User: The target is a HAD family phosphatase from Ideonella: MFSAAVFDMDGLLIDSERAIRDAWQSAAQERGITISTSQYTSVVGRASAEADAQLASFLGGEKALEEIRQVVISKLRVFPAKPGATELLTGLRKREIPCAIASSSSTTEIKQRLEAVGLAEYFHSFAGGNEVPKGKPDPSVYLLAALRLGISPEKCLAFEDSQNGIKSAVSAGMQVVAVPDLIKPDTSNCLIELDSLNHAVQHIEAWFPNAKTST

The starting design is a 91-residue minibinder: SNREEKREIRRRFMKLLNRLDDTYDEVKEASEKKDDEEIEELLEKFKEMFSLFLKFFSKLSRLPSDEAKKILDKFEKMLEDLEKEVNKLLN

The two are predicted to dock like this:
Amino acid sequence: MFSAAVFDMDGLLIDSERAIRDAWQSAAQERGITISTSQYTSVVGRASAEADAQLASFLGGEKALEEIRQVVISKLRVFPAKPGATELLTGLRKREIPCAIASSSSTTEIKQRLEAVGLAEYFHSFAGGNEVPKGKPDPSVYLLAALRLGISPEKCLAFEDSQNGIKSAVSAGMQVVAVPDLIKPDTSNCLIELDSLNHAVQHIEAWFPNAKTST
Amino acid sequence: SNREEKREIRRRFMKLLNRLDDTYDEVKEASEKKDDEEIEELLEKFKEMFSLFLKFFSKLSRLPSDEAKKILDKFEKMLEDLEKEVNKLLN
């Protein structure tokens, strides 16, 4: 079955996507600008030159974008762990299953955000968007995570919440457990779709049958 | 044997990756302390190295051992040059 687990971070392990969306909507509203949920959703998951251009269009220019971004940054500090994250990672660690992060966030942000909620210790390595030429849906960040584990991508089980993340992991040759967050992705190419990571805990033995059994 | 040779090639590759990651961590640490154009240029070189390592990784099972060894020789030389550049910049 599988020899390792590879996790997205934002919207999967930590409840960051709702907090970031709410911060953008609030900061824009302070300037009398309404960002609809559908407008925000069109850029969800990444900040890139194209996403920045779309946000600037909504906000009245690049200067307004940057001013509002600084307000957003000032509002965001710590994102809570999503339900079931600690339980799943504890169960995987007890079985000595290697775990890695494959995230669009920078490796600095990954470490900071996971340390803040006590989850960083569960991971053997991190792969960040800053380390690859193309972000999700390109498979590179998932391939880098598998490479650092020294485990073939086909032996990795990925956990994802987003369409681009699912495409990235599938393109890397991984099976995917989908745990949707803000937006329900197409999960037809996933191993299973779960409502929360709590429901993944009961599957550990079946997914990782050759793992060490811990008491 | 051919299987033993491929295992040795894989071990060598992982050792080079660990060296690359260790050197990369030094540059990342420096970049967190200050904004520096030379440090950012080094970070771009690491991104290119990771891309090359990923391409090799994806082909490893299908490459003849002599071809794989030549690629690893090239990676080692590139890494040695990068390590020297990092040492000069950060020390």
């Amino acid at each position: 079955m599988f020899s390792a687990a590879v996790f997205d971070m934002d919207g999967l392990l930590i409840d960051s996507e709702r907090a970031i969306r709410d911060a953008w909507q609030s900061a824009a509203q302070e300037r009398g600008i309404t960002i609809s949920t559908s407008q925000y959703t069109s850029v969800v998951g990444r900040a890139s030159a194209e996403a920045d251009a779309q946000l600037a269009s909504f906000l009245g220019g690049e200067k307004a974008l940057e001013e509002i971004r600084q307000v957003v940054i000032s509002k965001l500090r710590v994102f809570p762990a999503k339900p079931g994250a600690t339980e799943l990672l504890t169960g995987l660690r007890k079985r000595e299953i290697p775990c890695a992060i494959a995230s669009s966030s920078s490796t600095t942000e990954i470490k900071q955000r996971l340390e803040a909620v006590g989850l960083a210790e569960y991971f053997h390595s991190f792969a960040g968007g800053n380390e690859v030429p193309k972000g999700k849906p390109d498979p590179s960040v998932y391939l880098l995570a598998a490479l650092r584990l020294g485990i073939s991508p086909e032996k990795c089980l990925a956990f994802e919440d987003s369409q681009n993340g699912i495409k990235s992991a599938v393109s890397a040759g991984m099976q995917v457990v989908a745990v949707p967050d803000l937006i329900k992705p197409d999960t037809s190419n996933c191993l299973i779709e779960l409502d929360s990571l709590n429901h993944a805990v009961q599957h550990i033995e079946a997914w990782f049958p050759n793992a060490k059994t811990s008491t | 044997s051919n299987r033993e040779e491929k295992r040795e090639i894989r071990r060598r590759f992982m050792k080079l990756l660990n060296r690359l990651d260790d050197t990369y961590d030094e540059v990342k640490e420096a970049s967190e302390k200050k904004d520096d154009e030379e440090i950012e240029e080094l970070l771009e070189k690491f991104k290119e190295m990771f891309s090359l390592f990923l391409k090799f990784f994806s082909k490893l099972s299908r490459l003849p051992s002599d071809e794989a060894k030549k690629i690893l020789d090239k990676f080692e030389k590139m890494l040695e040059d990068l390590e020297k550049e990092v040492n000069k910049l950060l020390n």

Where do they meet?

Expert: Binder residues 13 to 32 below lie in helix 1, and those from 39 to 61 in helix 2; numbers above 100 belong to the target. Phe13, Leu17, Phe50, Leu54 and Phe57 cover a hydrophobic patch around Leu143, Leu144 and Leu147. Asp21 forms a salt bridge with Arg148, Tyr24 hydrogen-bonds to Asn130 and Glu131, and Glu32 to Thr108. All structures and binding outcomes here are computed, not measured.

User: True or false: Phe13 to Tyr with Phe57 to Tyr binds about as well as the start.

Expert: False; predicted binding is far worse. Both rings lay against Leu147, and Phe57 also against Pro153. The variant has no reliable pose, perhaps because hydroxyls suit this greasy surface poorly.

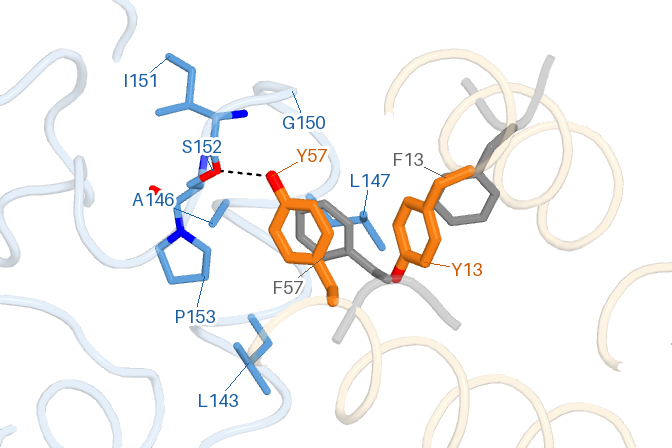
Phe13 to Tyr and Phe57 to Tyr near Leu147 and Pro153, with old side chains gray, new ones orange and target residues blue. Each close-up shows one of several predicted models, with close polar atoms joined by dashes; a bond that most other predictions lack is treated as absent in the text.

User: Would Glu32 to Lys with Phe57 to Thr strengthen the grip?

Expert: No, the modelled grip weakens greatly, and the placement becomes uncertain. Lysine cannot accept Thr108's hydrogen bond, and threonine offers Leu147 much less surface. Either could be responsible.

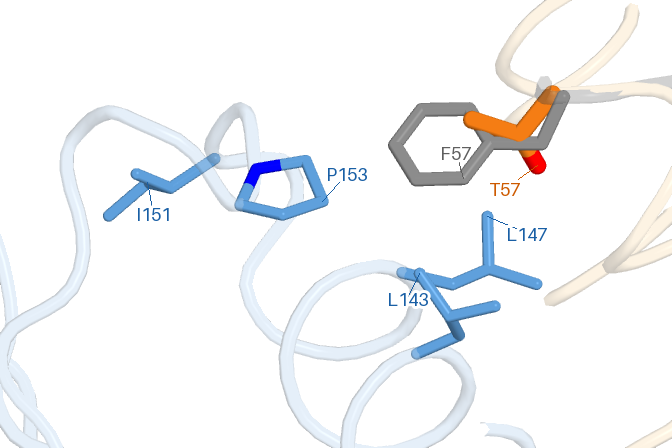
Phe57 to Thr, laid onto the earlier pose, near Leu147 and Pro153.

User: Is binding enhanced by Phe13 to Tyr with Phe57 to Leu?

Expert: No, it is predicted to fall sharply, again without a dependable pose. Position 57 stays hydrophobic, so the trouble may be its lost ring, Tyr13's hydroxyl near Leu147, or both.

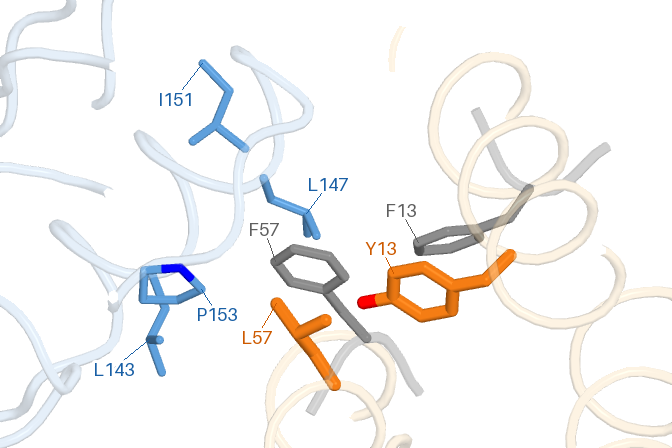
Phe57 to Leu and Phe13 to Tyr near Leu143, Leu147 and Pro153.

User: Does Asp21 to Trp with Leu54 to Arg hurt or help?

Expert: It hurts badly in the prediction, and no clear pose emerges. Tryptophan cannot keep the Arg148 salt bridge, while arginine puts a charge where Leu54 sat among three target leucines. Both are plausible costs.

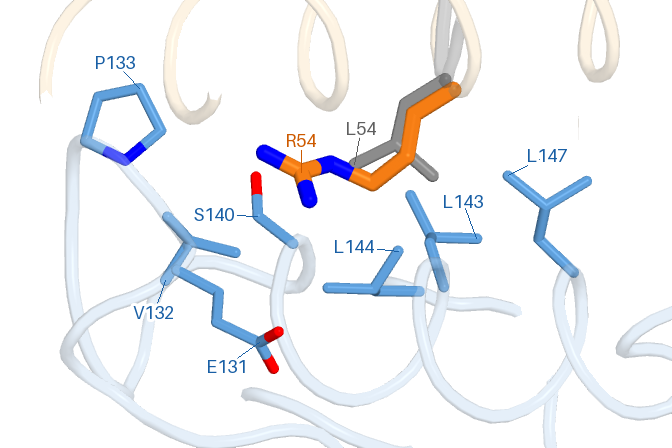
Leu54 to Arg, laid onto the earlier pose, near Leu143, Leu144 and Leu147.

User: Does Phe13 to Leu with Glu48 to Ile make the binder stick better?

Expert: Yes, predicted binding improves, making this the running best. Leu13 still meets Leu147, and position 48 has no steady contact before or after. Met14 gains Leu147, Leu17 gains Leu144, and Lys28 bonds to Asn130's backbone, while the Tyr24–Asn130, Glu32–Thr108 and Leu54–Leu147 contacts go. The smaller leucine may let the helix settle differently, but neither mutation is isolated.

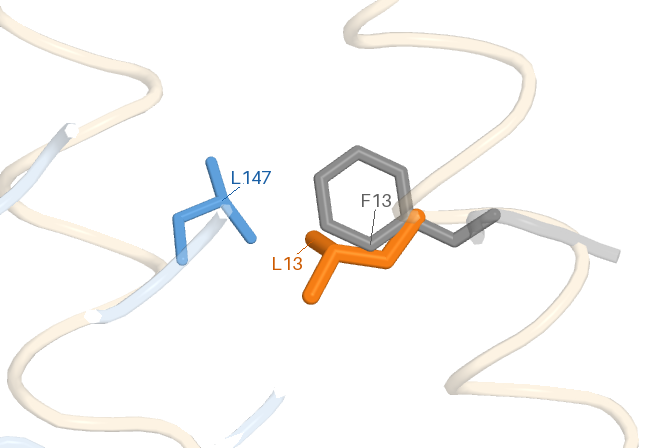
Phe13 to Leu beside Leu147.

User: True or false: Leu17 to Met with Lys47 to Ala binds about like the running best.

Expert: False; computed binding is much worse. Met17 keeps Leu147 but loses Leu144, and the binder's Phe53 leaves Leu147. Ala47 still touches Pro133, though with less side chain to offer. Thinner packing may explain the drop.

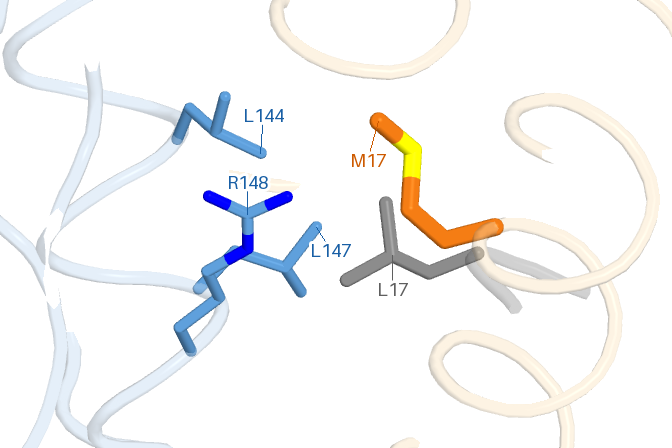
Leu17 to Met near Leu144, Leu147 and Arg148.

User: Would Ser51 to Leu with Ser58 to Phe tighten the hold?

Expert: No, the expected hold is far weaker, with no trustworthy pose. Ser51 grazed Pro133 and Ser58 rested against Leu143, so larger side chains may crowd the interface.

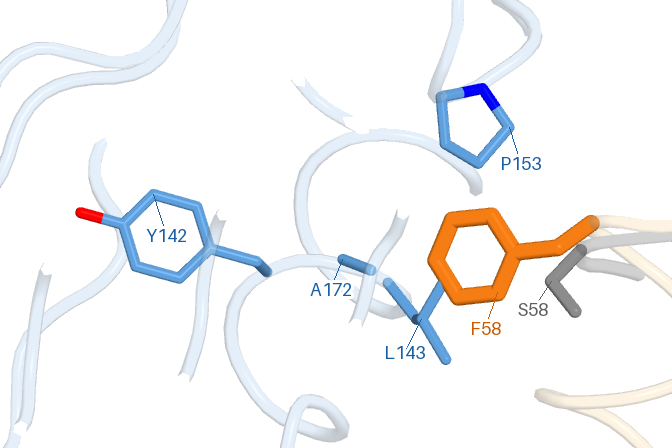
Ser58 to Phe, laid onto the earlier pose, near Leu143 and Pro153.

User: Does Lys55 to Asp with Ser58 to Phe enhance binding?

Expert: No, modelled binding is greatly diminished. Phe58 touches Leu143 as serine did, and position 55 stays out of contact. Helix 1 changes partners: Met14 trades Leu147 for Gly150, Leu17 trades Leu144 for Arg148, and Tyr24 replaces Lys28 in bonding to Asn130. These contacts give no clear cause.

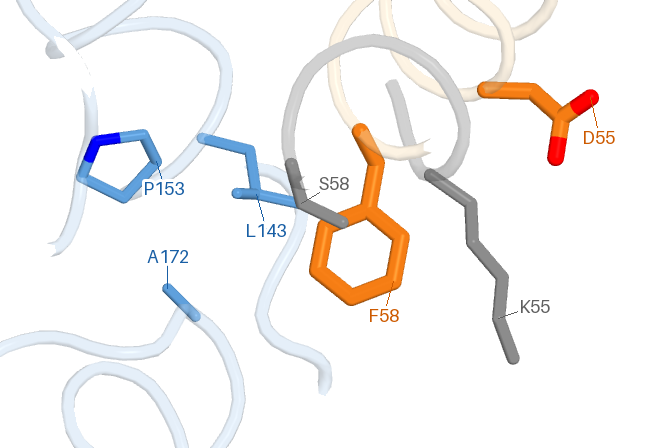
Ser58 to Phe and Lys55 to Asp, with Leu143, Pro153 and Ala172.

User: Say whether Ile39 to Val with Glu44 to Met hurts or helps.

Expert: It is predicted to hurt a great deal. Neither position steadily touches the target, before or after, though helix 1 makes the same partner swaps. The effect is presumably indirect.

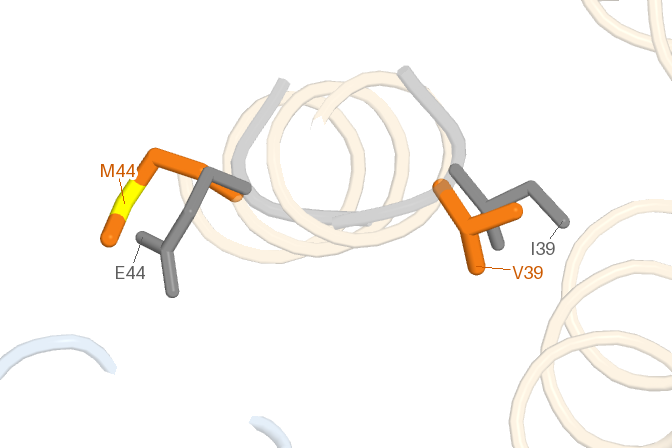
Ile39 to Val and Glu44 to Met, with the old binder laid onto the new pose and no target residue close enough to draw.

User: Does the binder stick better with Phe50 to Tyr and Ser61 to Asp?

Expert: No, predicted binding is far worse. The ring at 50 moves from Pro133 to Leu144. Ser61's hydrogen bond to Glu154 disappears, and Asp61 only brushes Ser152. Repulsion between the two acids could contribute, as could the added hydroxyl at 50.

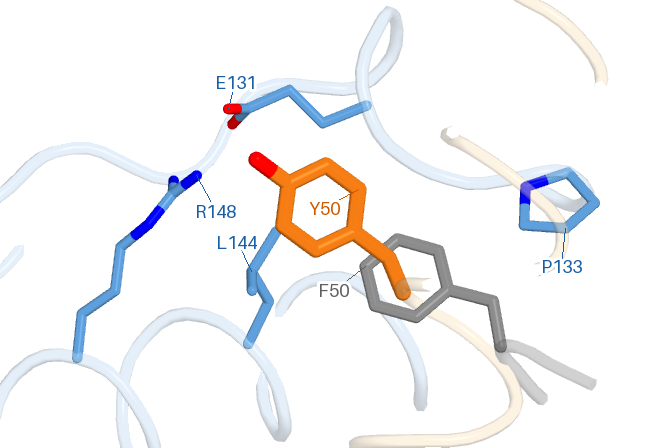
Phe50 to Tyr near Glu131, Pro133 and Leu144.

User: True or false: Tyr24 to Glu with Phe50 to His leaves binding about equal.

Expert: False; it is computed to be far worse. Tyr24 lightly touched the stretch from Glu131 to Pro133, whereas Glu24 brings a like charge close to Glu131. His50 swaps packing on Pro133 for a hydrogen bond to Glu131's backbone, which probably cannot offset the repulsion and lost hydrophobic contact.

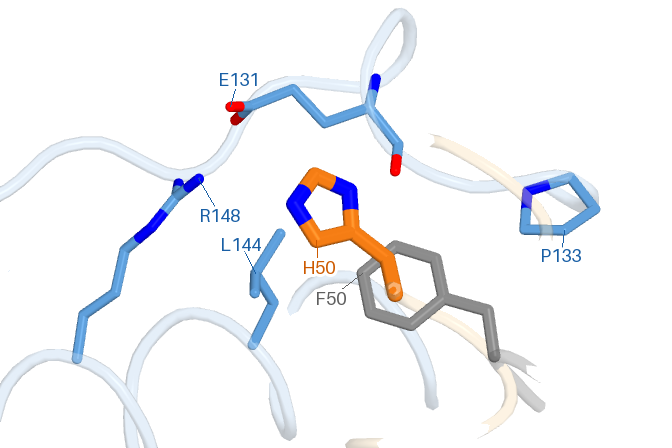
Phe50 to His near Glu131, Pro133 and Leu144.

User: Would Leu17 to Ile with Lys47 to Leu strengthen the grip?

Expert: No, the predicted grip is much weaker. Ile17 keeps Leu147 but loses Leu144. Position 47 moves from Pro133 to Glu131, whose charge leucine cannot complement, and Phe50 also leaves Pro133. Poorer coverage of that loop may matter.

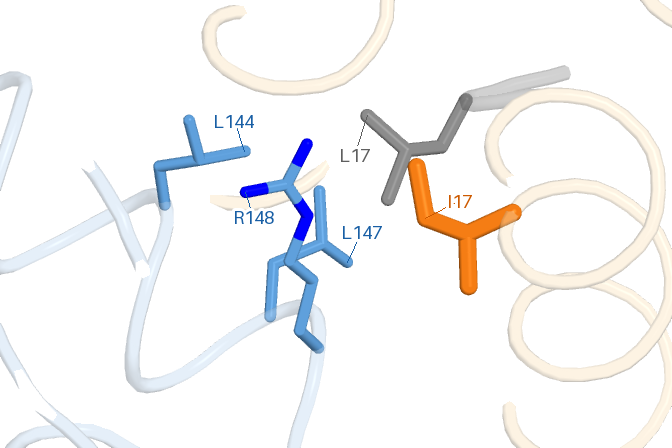
Leu17 to Ile near Leu144, Leu147 and Arg148.

User: Is binding enhanced by Asp25 to Leu with Leu54 to Val?

Expert: Yes, it is enhanced in the model, and this becomes the running best. Leu54 touched Ser140 and Leu143; Val54 sits against Leu143 and Leu144, possibly a snugger hydrophobic fit. Position 25 makes no steady contact, though leucine could stabilize the helix, so credit remains uncertain. Met14 now meets Gly150, Leu17 meets Arg148, and Tyr24 bonds to Asn130, but poorer variants show those shifts too.

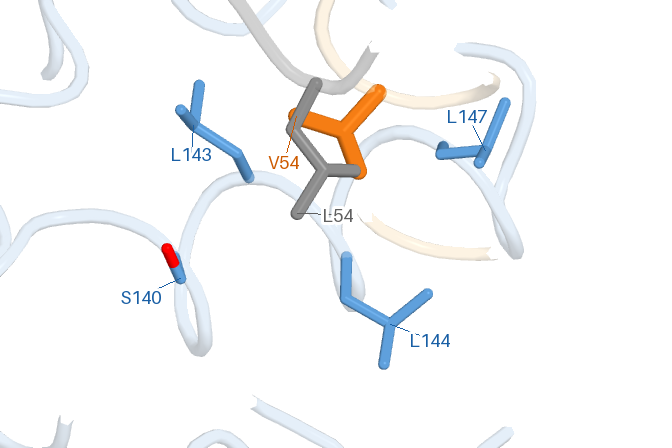
Leu54 to Val near Ser140, Leu143 and Leu144.

User: Does Asp21 to Ala with Ser51 to Leu hurt or help?

Expert: It hurts predicted binding severely, leaving the pose unresolved. Alanine removes the charge that paired with Arg148, and leucine adds bulk where serine had no steady contact. Each position has featured in an earlier large loss.

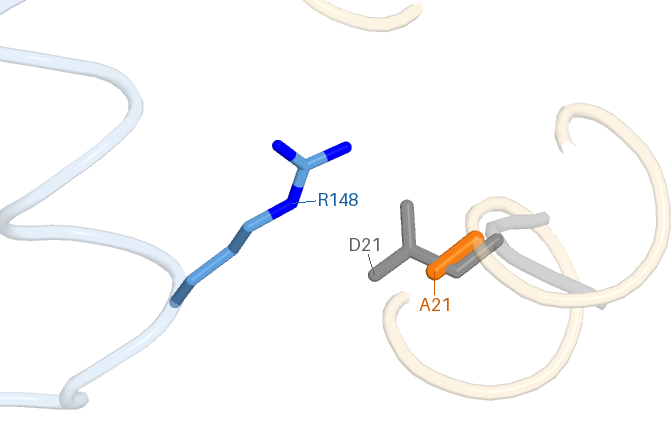
Asp21 to Ala, laid onto the earlier pose, beside Arg148.

User: Does Glu8 to Lys with Leu17 to Ala make it stick better?

Expert: No, expected binding stays roughly where it was, and the running best stands. Position 8 remains out of contact. Ala17 loses Arg148 but keeps Leu147, which Met14 now also touches, perhaps compensating. A large side chain at 17 seems dispensable here.

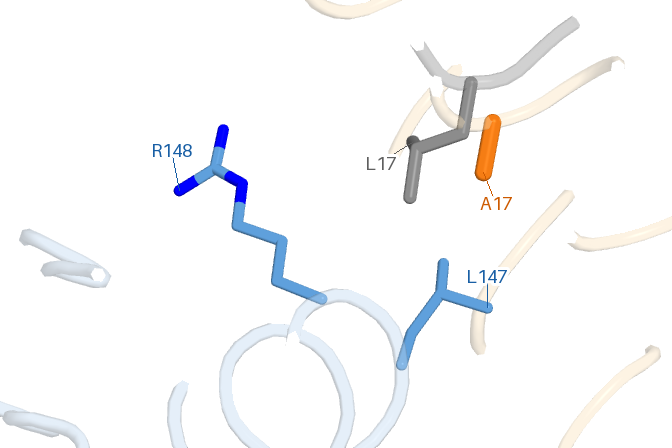
Leu17 to Ala near Leu147 and Arg148.

User: True or false: Leu17 to Ala with Ser58 to Phe matches the running best.

Expert: False; modelled binding is worse. Ala17 again keeps only Leu147, while Phe58 reaches Leu143, which serine does not steadily touch in the running best. Since Ala17 is tolerated alongside Lys8, suspicion falls on Phe58, despite its added contact.

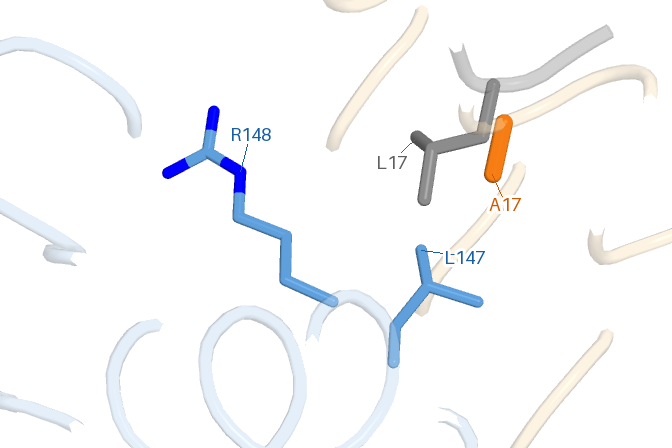
Leu17 to Ala, with Leu147 and Arg148 alongside.

User: Would Tyr24 to Val with Ser51 to Leu strengthen the hold?

Expert: No, the computed hold weakens sharply. Valine gives up tyrosine's hydrogen bond to Asn130 and its packing on Glu131. Leu51 gains Pro133, but Glu32 loses Thr108, and Asp21 comes close to the like-charged Glu131. The lost polar contacts probably outweigh the gain.

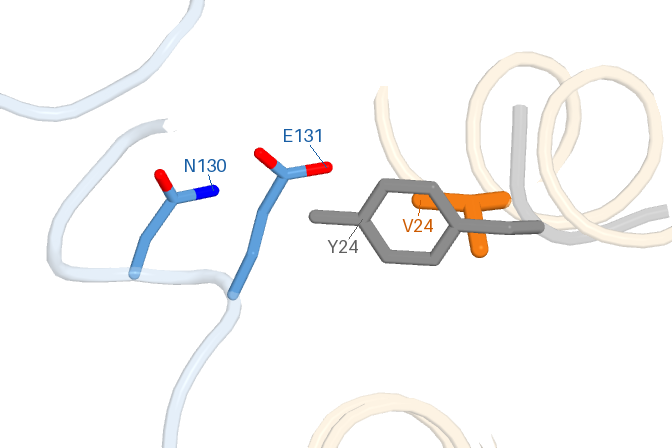
Tyr24 to Val near Asn130 and Glu131.

User: Is binding enhanced by Lys47 to Asn with Val54 to Ile?

Expert: No, it is greatly diminished in the prediction. Lys47 lay along Glu131, Val132 and Pro133; the shorter asparagine bonds to Asn130's backbone but packs only on Glu131. Ile54 keeps valine's partners, while Phe57 loses Ile151. Lost reach at 47 or extra bulk at 54 could be responsible.

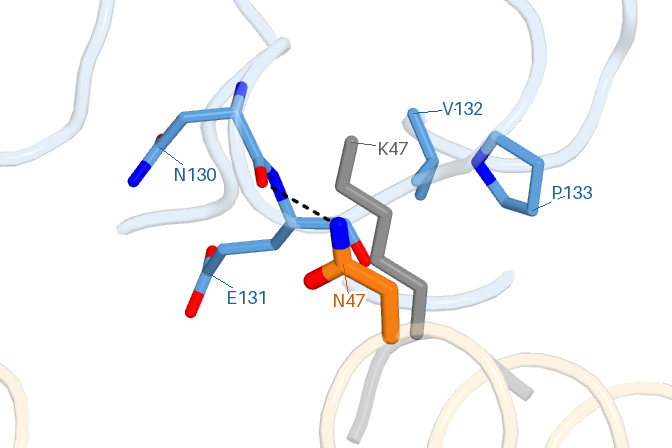
Lys47 to Asn near Asn130, Glu131, Val132 and Pro133.

User: Which design is best overall, and what does this target want?

Expert: The best carries Phe13 to Leu, Asp25 to Leu, Glu48 to Ile and Leu54 to Val. It is predicted to bind far better than the start, with a confidently modelled interface: SNREEKREIRRRLMKLLNRLDDTYLEVKEASEKKDDEEIEELLEKFKIMFSLFVKFFSKLSRLPSDEAKKILDKFEKMLEDLEKEVNKLLN

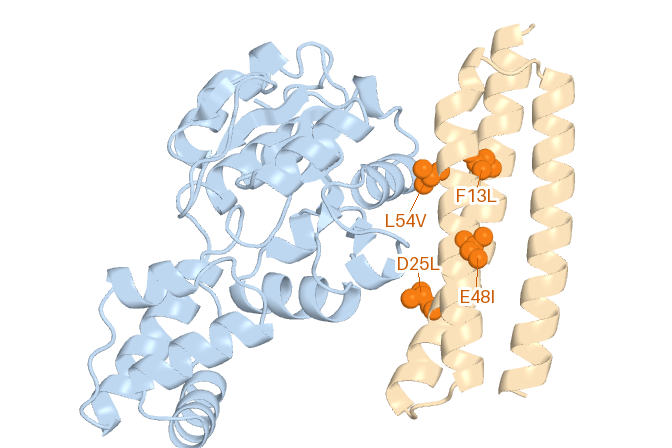
The whole final complex, with the target pale blue, the binder pale orange and side chains that differ from the start as orange spheres.

Because mutations come in pairs, preferences at single positions are inferences. The predictions favor closely fitting hydrophobic side chains over the target's leucine patch: Val54 on Leu143 and Leu144, Phe50 on Leu144 and Glu131, and Phe57 on Leu147 and Ile151. Leucine suits position 13, and either leucine or alanine serves at 17.

Around that patch, they favor acidic Asp21 opposite Arg148, Tyr24's ring and hydroxyl at Asn130 and Glu131, and long Lys47 running from Glu131 to Pro133. Lys28 and Glu32 add hydrogen bonds to Thr108.

They disfavor bulk at 51 and 58, added polarity at 13, 50, 54 and 57, and acids facing Glu131 or Glu154.